Target, a putative 3-methyladenine DNA glycosylase from Lactobacillaceae: MDMDFFKAKDTITVAKALLGTLLTYDHLGQQYAGYIVETEAYLGQIDAASHAFRGKRTVRNEALFAPSGAIYIYQMRGLYLLNVITAAKDTPEGVLIRGIEPVINLTQMIENRHGQKGINVTNGPGKLCQAMALHTLSYNGKRFGEVPLDIEVDHRAVPKTVLAASRIGVPNKGEWTEKALRFYVAHNPYVSKLPKKMMDFKTRGWQTDESTNF

Starting minibinder: MTEEERALRRINKLLRKLLVFLYRNRENPEVGLIFDYLSGSSAETPPGLAEMLRRAGRRFGVEVSESDTAEQLIMRFVEHAKRVLAEAARRQ

Predicted starting complex, target first:
Amino acid sequence: MDMDFFKAKDTITVAKALLGTLLTYDHLGQQYAGYIVETEAYLGQIDAASHAFRGKRTVRNEALFAPSGAIYIYQMRGLYLLNVITAAKDTPEGVLIRGIEPVINLTQMIENRHGQKGINVTNGPGKLCQAMALHTLSYNGKRFGEVPLDIEVDHRAVPKTVLAASRIGVPNKGEWTEKALRFYVAHNPYVSKLPKKMMDFKTRGWQTDESTNF
Amino acid sequence: MTEEERALRRINKLLRKLLVFLYRNRENPEVGLIFDYLSGSSAETPPGLAEMLRRAGRRFGVEVSESDTAEQLIMRFVEHAKRVLAEAARRQ
Repeated sequence: MDMDFFKAKDTITVAKALLGTLLTYDHLGQQYAGYIVETEAYLGQIDAASHAFRGKRTVRNEALFAPSGAIYIYQMRGLYLLNVITAAKDTPEGVLIRGIEPVINLTQMIENRHGQKGINVTNGPGKLCQAMALHTLSYNGKRFGEVPLDIEVDHRAVPKTVLAASRIGVPNKGEWTEKALRFYVAHNPYVSKLPKKMMDFKTRGWQTDESTNF
Repeated sequence: MTEEERALRRINKLLRKLLVFLYRNRENPEVGLIFDYLSGSSAETPPGLAEMLRRAGRRFGVEVSESDTAEQLIMRFVEHAKRVLAEAARRQ
């Protein structure tokens, strides 16, 4: 990953800019890749929904305080959740990856999801990690691209429309429960909890570029 | 990272460029079959793979010949995909 991607961008800008980039993982002779279609911004010490709210720093969240471009994975109820660190060292801001559109190795992703097919393979933050066989904490604090886990920004698909909404799973956090800090590619079927009537299986919410379609 | 790991990552990166190119063009039925085979989504080798690659190559402006093997055609597609994806990225 080119670390210049993070320069002059705040966390919200990064969360939007990651939409359409390619998340990649090379593991046990398998290649996995998917376009990022849904993200959530976590604004660190001021954010009541953040693991680092009021500067809380533990062994488990230490990677949040790493420099921009670092990996932060945490485990919750047997699932792994992938975050991108976005701010300078000791400023614990990041972006949760909530959904991907599978591009490479959908067959193995389905097997890793125990036969779940269609949009349910990767339409959630725990689901996508399970599909990609990403179930380790050993990458924490390391940078994307320094390990087999990477984000390729030069393969970006361009969303027609980016929508903003409240974050999922953030109840009882006062104003932070309602802040529009979740961003997604409008009408992409792999966005979590998207109503079926809002899905566009033809375009999947991407712009059609004549240079890429020949 | 070992030298072998670095070399494998380079190869995987090249293959990813080809697969992304094919994925973006998969509404074409022949491209879809090629994608499914090369991505491991189908175990069946498409009948006449070399001729399918030649037809797709001519459609997308890939330089191909009747004497190319399927492997040679795949490499021509990799080079074409690298060029096209690099140009598209510059426009974003």

All structures and binding outcomes here were computed rather than measured.

## Candidate 1: Y23N

Binder Tyr23, in helix 1, packed against target Tyr35 and Val103 and hydrogen-bonded to Glu101, Arg204 and the Pro102 backbone. The Y23N variant was predicted to bind far worse. It could not be placed reliably on the target, probably because asparagine lacks the ring and reach needed for those contacts.

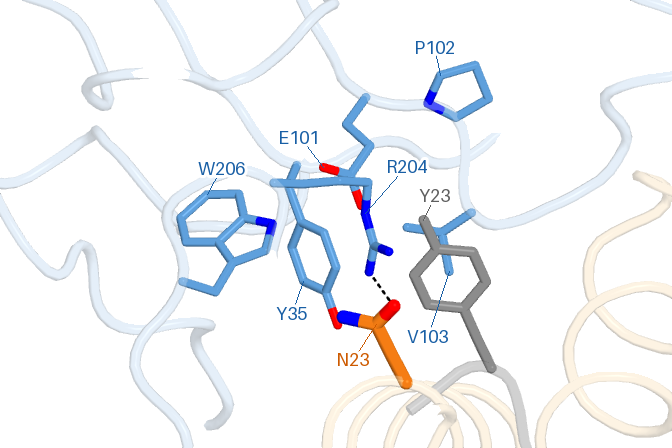
Y23N (old side chain gray, new orange), with target residues in blue, including Tyr35, Glu101, Val103 and Arg204. These views use one predicted model apiece and draw its polar contacts as dashes; the description keeps to bonds found in a majority of the models.

## Candidate 2: S41P

Binder Ser41, in a loop, grazed target Thr107. The predicted outcome for S41P, against the running best, was a large gain, and it was carried forward. Proline only brushed target Gly29, Gln30 and Gln31, but the binder shifted, bringing its Leu14 and Lys17 onto target Phe214. Proline may have stiffened the loop in a favorable shape.

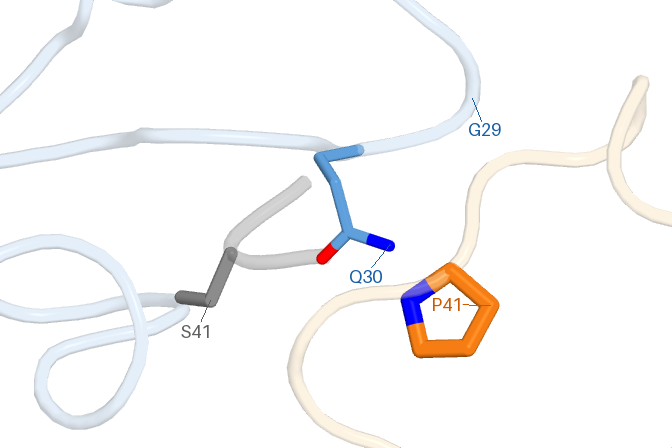
S41P near target Gly29 and Gln30, with the old binder overlaid on the new pose.

## Candidate 3: R16V

Binder Arg16, in helix 1, lay against target Thr24 and Ile104, formed salt bridges with Asp26 and Glu152, and hydrogen-bonded to Gln31. With R16V, the modelled hold was far looser. The pose moved and valine retained only Ile104, suggesting that this acidic patch needs a long, positive side chain.

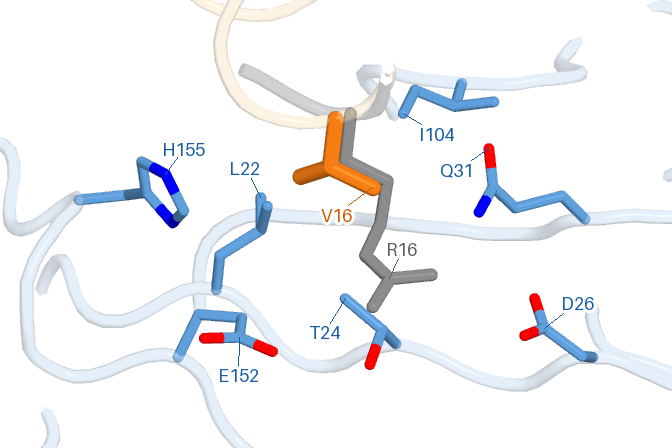
R16V with target Thr24, Asp26, Ile104 and Glu152.

## Candidate 4: P47A

Binder Pro47, in helix 3, had no lasting contact with the target. The P47A variant was predicted to bind better and became the running best. Alanine made no lasting contact either, and binder Arg16 lost its hydrogen bond to target Gln31, so the contacts did not explain the gain.

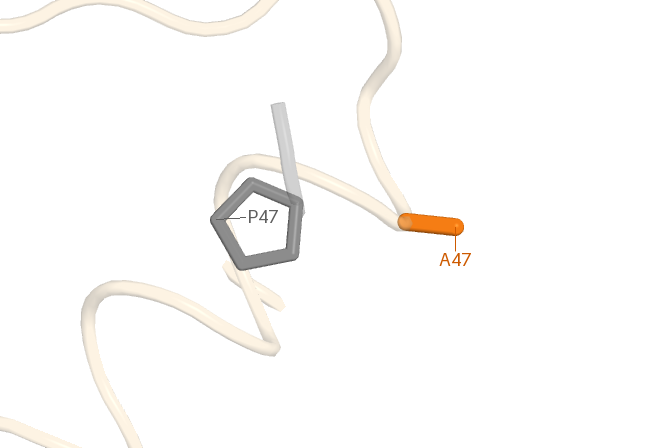
P47A, with the old binder overlaid on the new pose and no target residue nearby.

## Candidate 5: F35H/L49R

Binder Phe35, in helix 2, skimmed target Val103, while Leu49, in helix 3, had no steady partner. The computed outcome for F35H/L49R was a gain, and both substitutions were kept. His35 hydrogen-bonded to the Val103 backbone, Arg49 grazed target Gln31, and the binder's Leu38 backbone bonded to Gln31. The new hydrogen bonds plausibly helped, but neither substitution was tested alone.

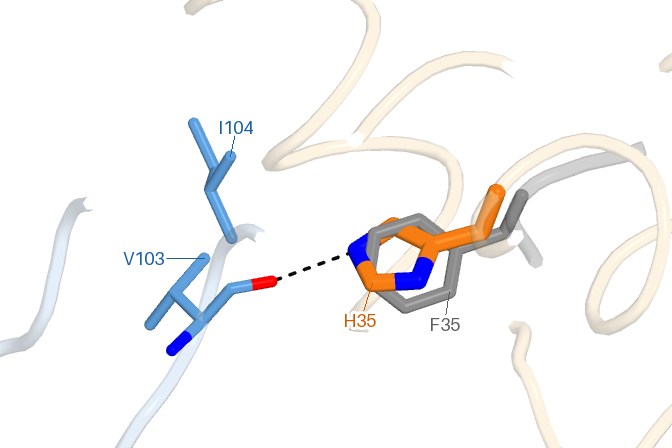
F35H beside target Val103 and Ile104.

## Candidate 6: R16P/F21I

Binder Arg16 contacted target Thr24, Ile104 and Glu152; Phe21, also in helix 1, rested on target Thr212, Asn213 and Phe214. R16P/F21I made the predicted hold much looser. Pro16 met target Gln31 and Ile104 without a salt bridge, and Ile21 lost Asn213. Besides removing the charge, proline may have distorted the helix.

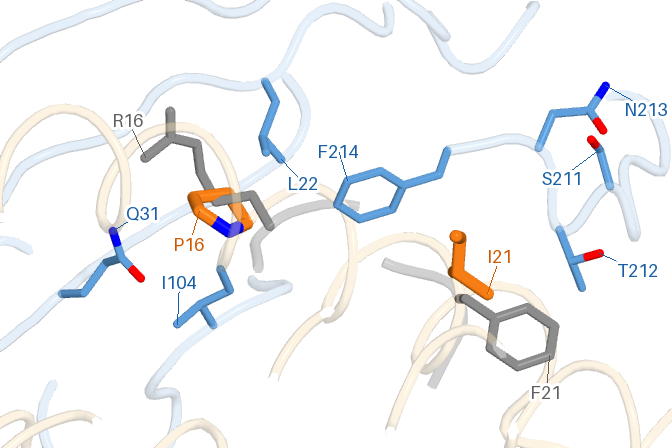
R16P/F21I with target Gln31, Ile104, Thr212 and Phe214.

## Candidate 7: G40S/V78L

Binder loop residue Gly40 shared a backbone hydrogen bond with target Gln31, and Val78, in helix 4, touched target Phe214. The G40S/V78L variant was predicted to bind about the same and was not kept. Leu78 still met Phe214. Backbone bonds to Gln31 were lost, perhaps offset by a restored salt bridge from binder Arg16 to target Asp26.

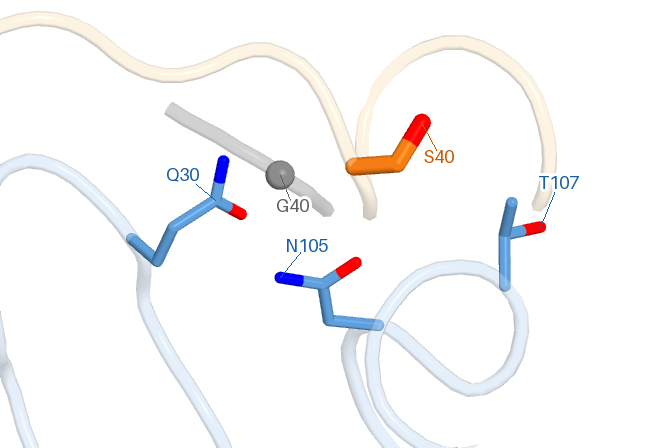
G40S near target Gln30, Asn105 and Thr107.

## Candidate 8: R9K/S39T

Binder Arg9, in helix 1, hydrogen-bonded to the target's Gly145 backbone; Ser39, in helix 2, sat against target Ile104 and bonded through its backbone to Gln31. The predicted result for R9K/S39T was a loss. Lys9 scarcely reached Gly145, and binder residues 38 to 40 lost their Gln31 bonds. Threonine's extra methyl may have displaced that segment.

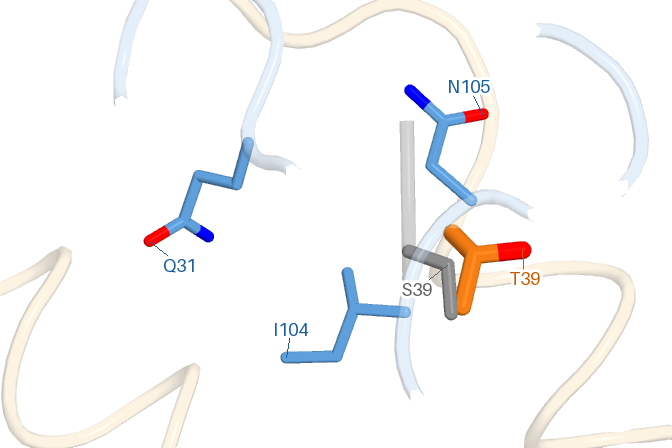
S39T with target Gln31, Ile104 and Asn105.

## Candidate 9: K17R

Binder Lys17, in helix 1, lay against target His155 and Phe214. K17R left the modelled hold neither tighter nor looser and was set aside. Arginine, similarly long and positive, preserved both contacts; its added hydrogen bond to the Phe214 backbone apparently mattered little.

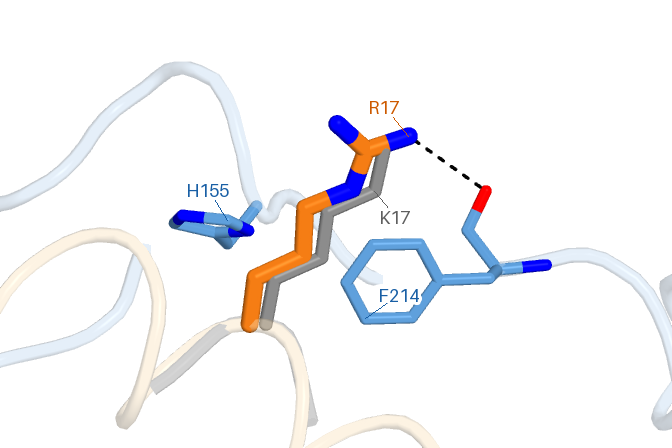
K17R with target His155 and Phe214.

## Candidate 10: R9G/V20I

Binder Arg9 bonded to target Gly145, and Val20, in helix 1, lightly touched target Leu22, Tyr35 and Val103. The R9G/V20I variant was predicted to bind no differently and was not adopted. Ile20 kept the same light contacts and Gly9 lost the bond, suggesting that it was dispensable.

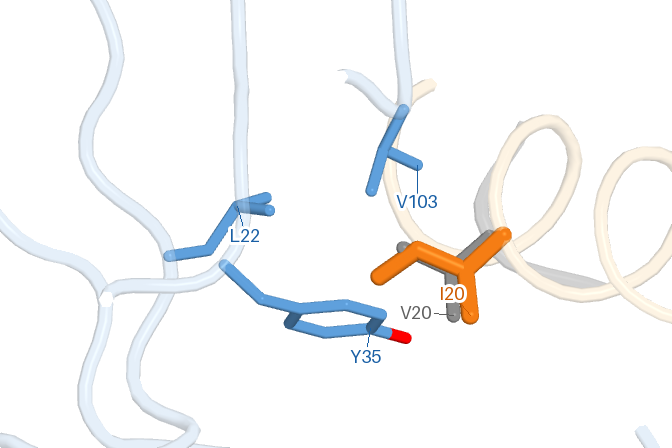
V20I near target Leu22, Tyr35 and Val103.

## Candidate 11: L19F/F21M

In binder helix 1, Leu19 packed against target Ile104, and Phe21 against the target's C-terminal tail. The computed outcome for L19F/F21M was a large loss. Phe19 met target Gln31 and Ile104, while Met21 kept only Phe214. Binder Arg16 came off Ile104, and binder Ser42 lost its bond to target Gly29. Crowding at 19, reduced packing at 21, or both could be responsible.

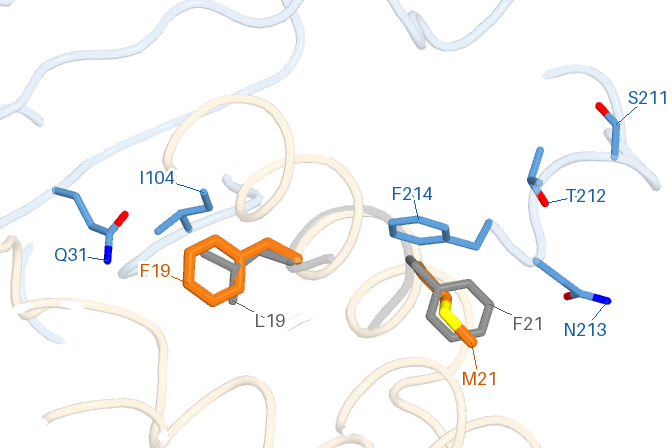
L19F/F21M with target Gln31, Ile104 and Ser211 through Phe214.

## Candidate 12: R16K/G40Q

Binder Arg16 formed a salt bridge with target Glu152, and Gly40 bonded to the target's Gln31 backbone. With R16K/G40Q, the predicted hold was looser. Lys16 paired with target Asp26 and kept Ile104 but lost Thr24 and Glu152, while Gln40 found no stable partner. Charge alone may not replace arginine, though the loop substitution could also have contributed.

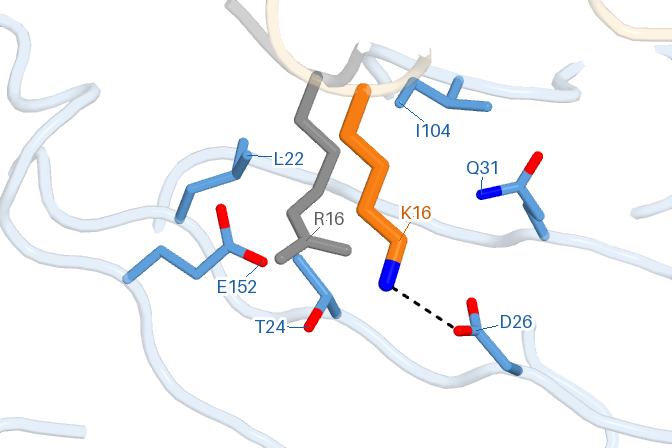
R16K with target Thr24, Asp26, Ile104 and Glu152.

## Candidate 13: N25S

Binder Asn25, at the end of helix 1, hydrogen-bonded to target Ser211. The N25S variant was expected to bind about equally well and was not retained. Ser25 made no persistent contact, while binder Arg24 gained a bond to target Tyr35. The Ser211 bonds therefore seemed minor or replaceable.

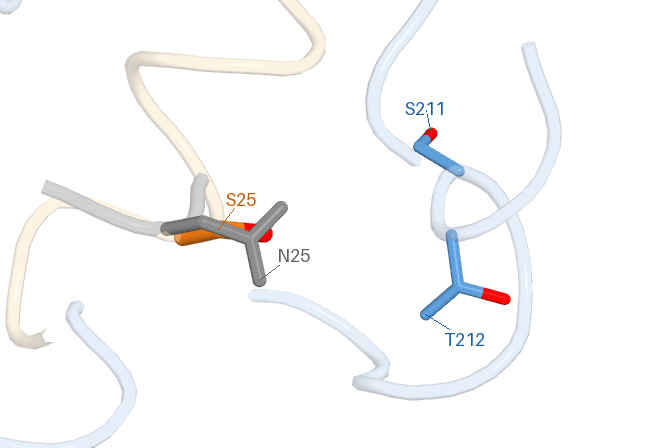
N25S near target Ser211 and Thr212.

## Candidate 14: L15R/L18V

In binder helix 1, Leu15 and Leu18 grazed target Gln31 and Phe214, respectively. Against the running best, L15R/L18V was a predicted loss. Arg15 hydrogen-bonded to Gln31 and Val18 packed against Phe214, but binder Leu38 and Leu14 lost those respective partners. The replaced leucines may have supported the binder's own fold.

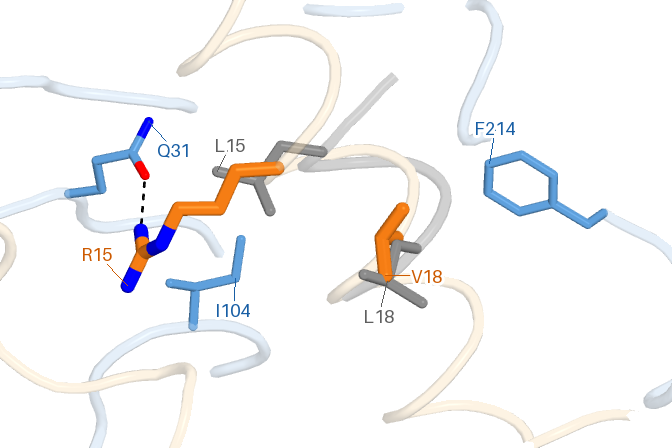
L15R/L18V with target Gln31, Ile104 and Phe214.

## Candidate 15: L19V/S39T

Binder Leu19 and Ser39 both rested on target Ile104. L19V/S39T made the computed hold far looser. Both new residues still reached Ile104, but binder Leu38, Pro41 and Ser42 lost bonds to target Gln31 or Gly29. The loss exceeded that of R9K/S39T, hinting that the shorter valine added its own cost.

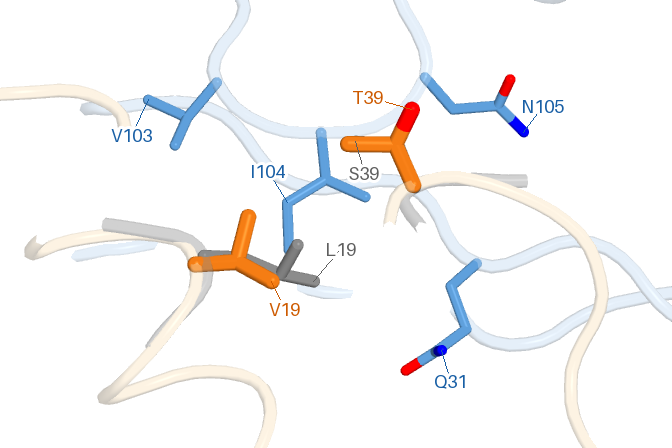
L19V/S39T with target Gln31, Val103, Ile104 and Asn105.

## Candidate 16: R24Q

Binder Arg24, in helix 1, brushed target Asp209, Ser211 and Asn213. The R24Q variant was predicted to bind much like the running best, which stayed unchanged. Gln24 hydrogen-bonded to target Thr212 while binder Asn25 lost its Ser211 bonds, apparently an even trade.

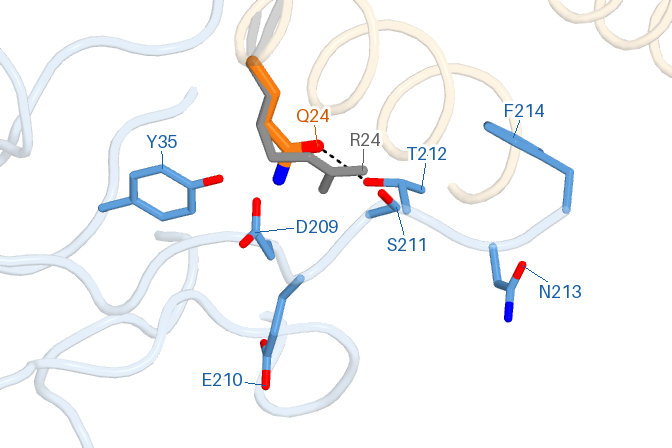
R24Q with target Tyr35 and Asp209 through Phe214.

## Candidate 17: V20W/N25L

Binder Val20 skimmed target Leu22, Tyr35 and Val103, and Asn25 bonded to target Ser211. The modelled outcome for V20W/N25L was a large loss. Trp20 bonded to Tyr35 and pressed against target His155, while Leu25 met target Glu210. Since N25S had tolerated losing the Ser211 bonds, tryptophan's bulk was a likely cause, although leucine beside an acidic residue may also have hurt.

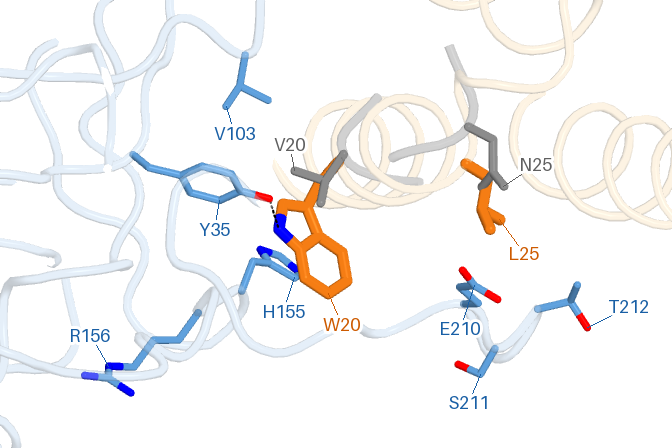
V20W/N25L with target Tyr35, His155, Glu210 and Ser211.

## Candidate 18: R9Y/S39F

Binder Arg9 bonded to target Gly145, and Ser39 contacted target Gln31 and Ile104. With R9Y/S39F, the predicted hold was far looser. Tyr9 had no steady partner, Phe39 lay on target Ile104 and Asn105, and the surrounding binder segment lost bonds to target Gln31 and Gly29. Position 9 had tolerated glycine, so the bulky ring at 39 was the likelier cause.

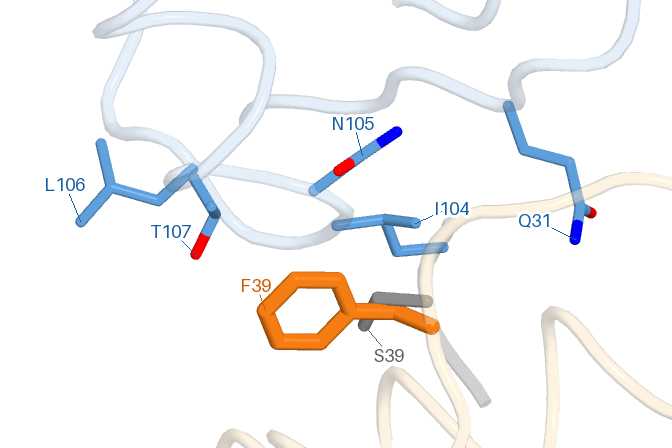
S39F with target Gln31, Ile104 and Asn105.

## What the target wants from a binder

The best design carried F35H/S41P/P47A/L49R and was predicted to bind far better than the start, with a confidently modelled interface.

Final sequence: MTEEERALRRINKLLRKLLVFLYRNRENPEVGLIHDYLSGPSAETPAGRAEMLRRAGRRFGVEVSESDTAEQLIMRFVEHAKRVLAEAARRQ

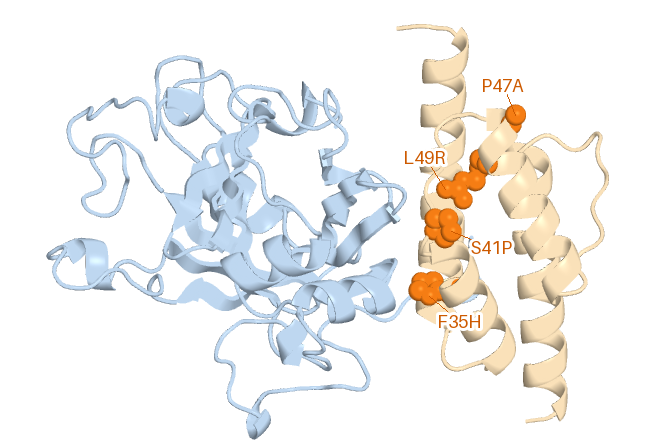
The final complex, with the target pale blue, the binder pale orange and the substituted side chains as orange spheres.

The predictions favor a binder anchored by helix 1: tyrosine at 23 for the target's Tyr35, Glu101 and Arg204, arginine at 16 for Glu152, leucine at 19 for Ile104, and phenylalanine at 21 for the tail ending in Phe214. The evidence for 19 and 21 came only from paired substitutions. They also favor a small serine at 39 and proline at 41, in the segment whose backbone bonds to target Gly29 through Gln31, along with binder Ala47 and the His35/Arg49 pair.

Binder positions 9, 17, 24 and 25 each tolerated some change. The predictions argue against shortening residue 16 or 23 and, less directly, against bulky rings at 19, 20 or 39, beta-branched residues at 19 or 39, and replacing Leu15 and Leu18 together.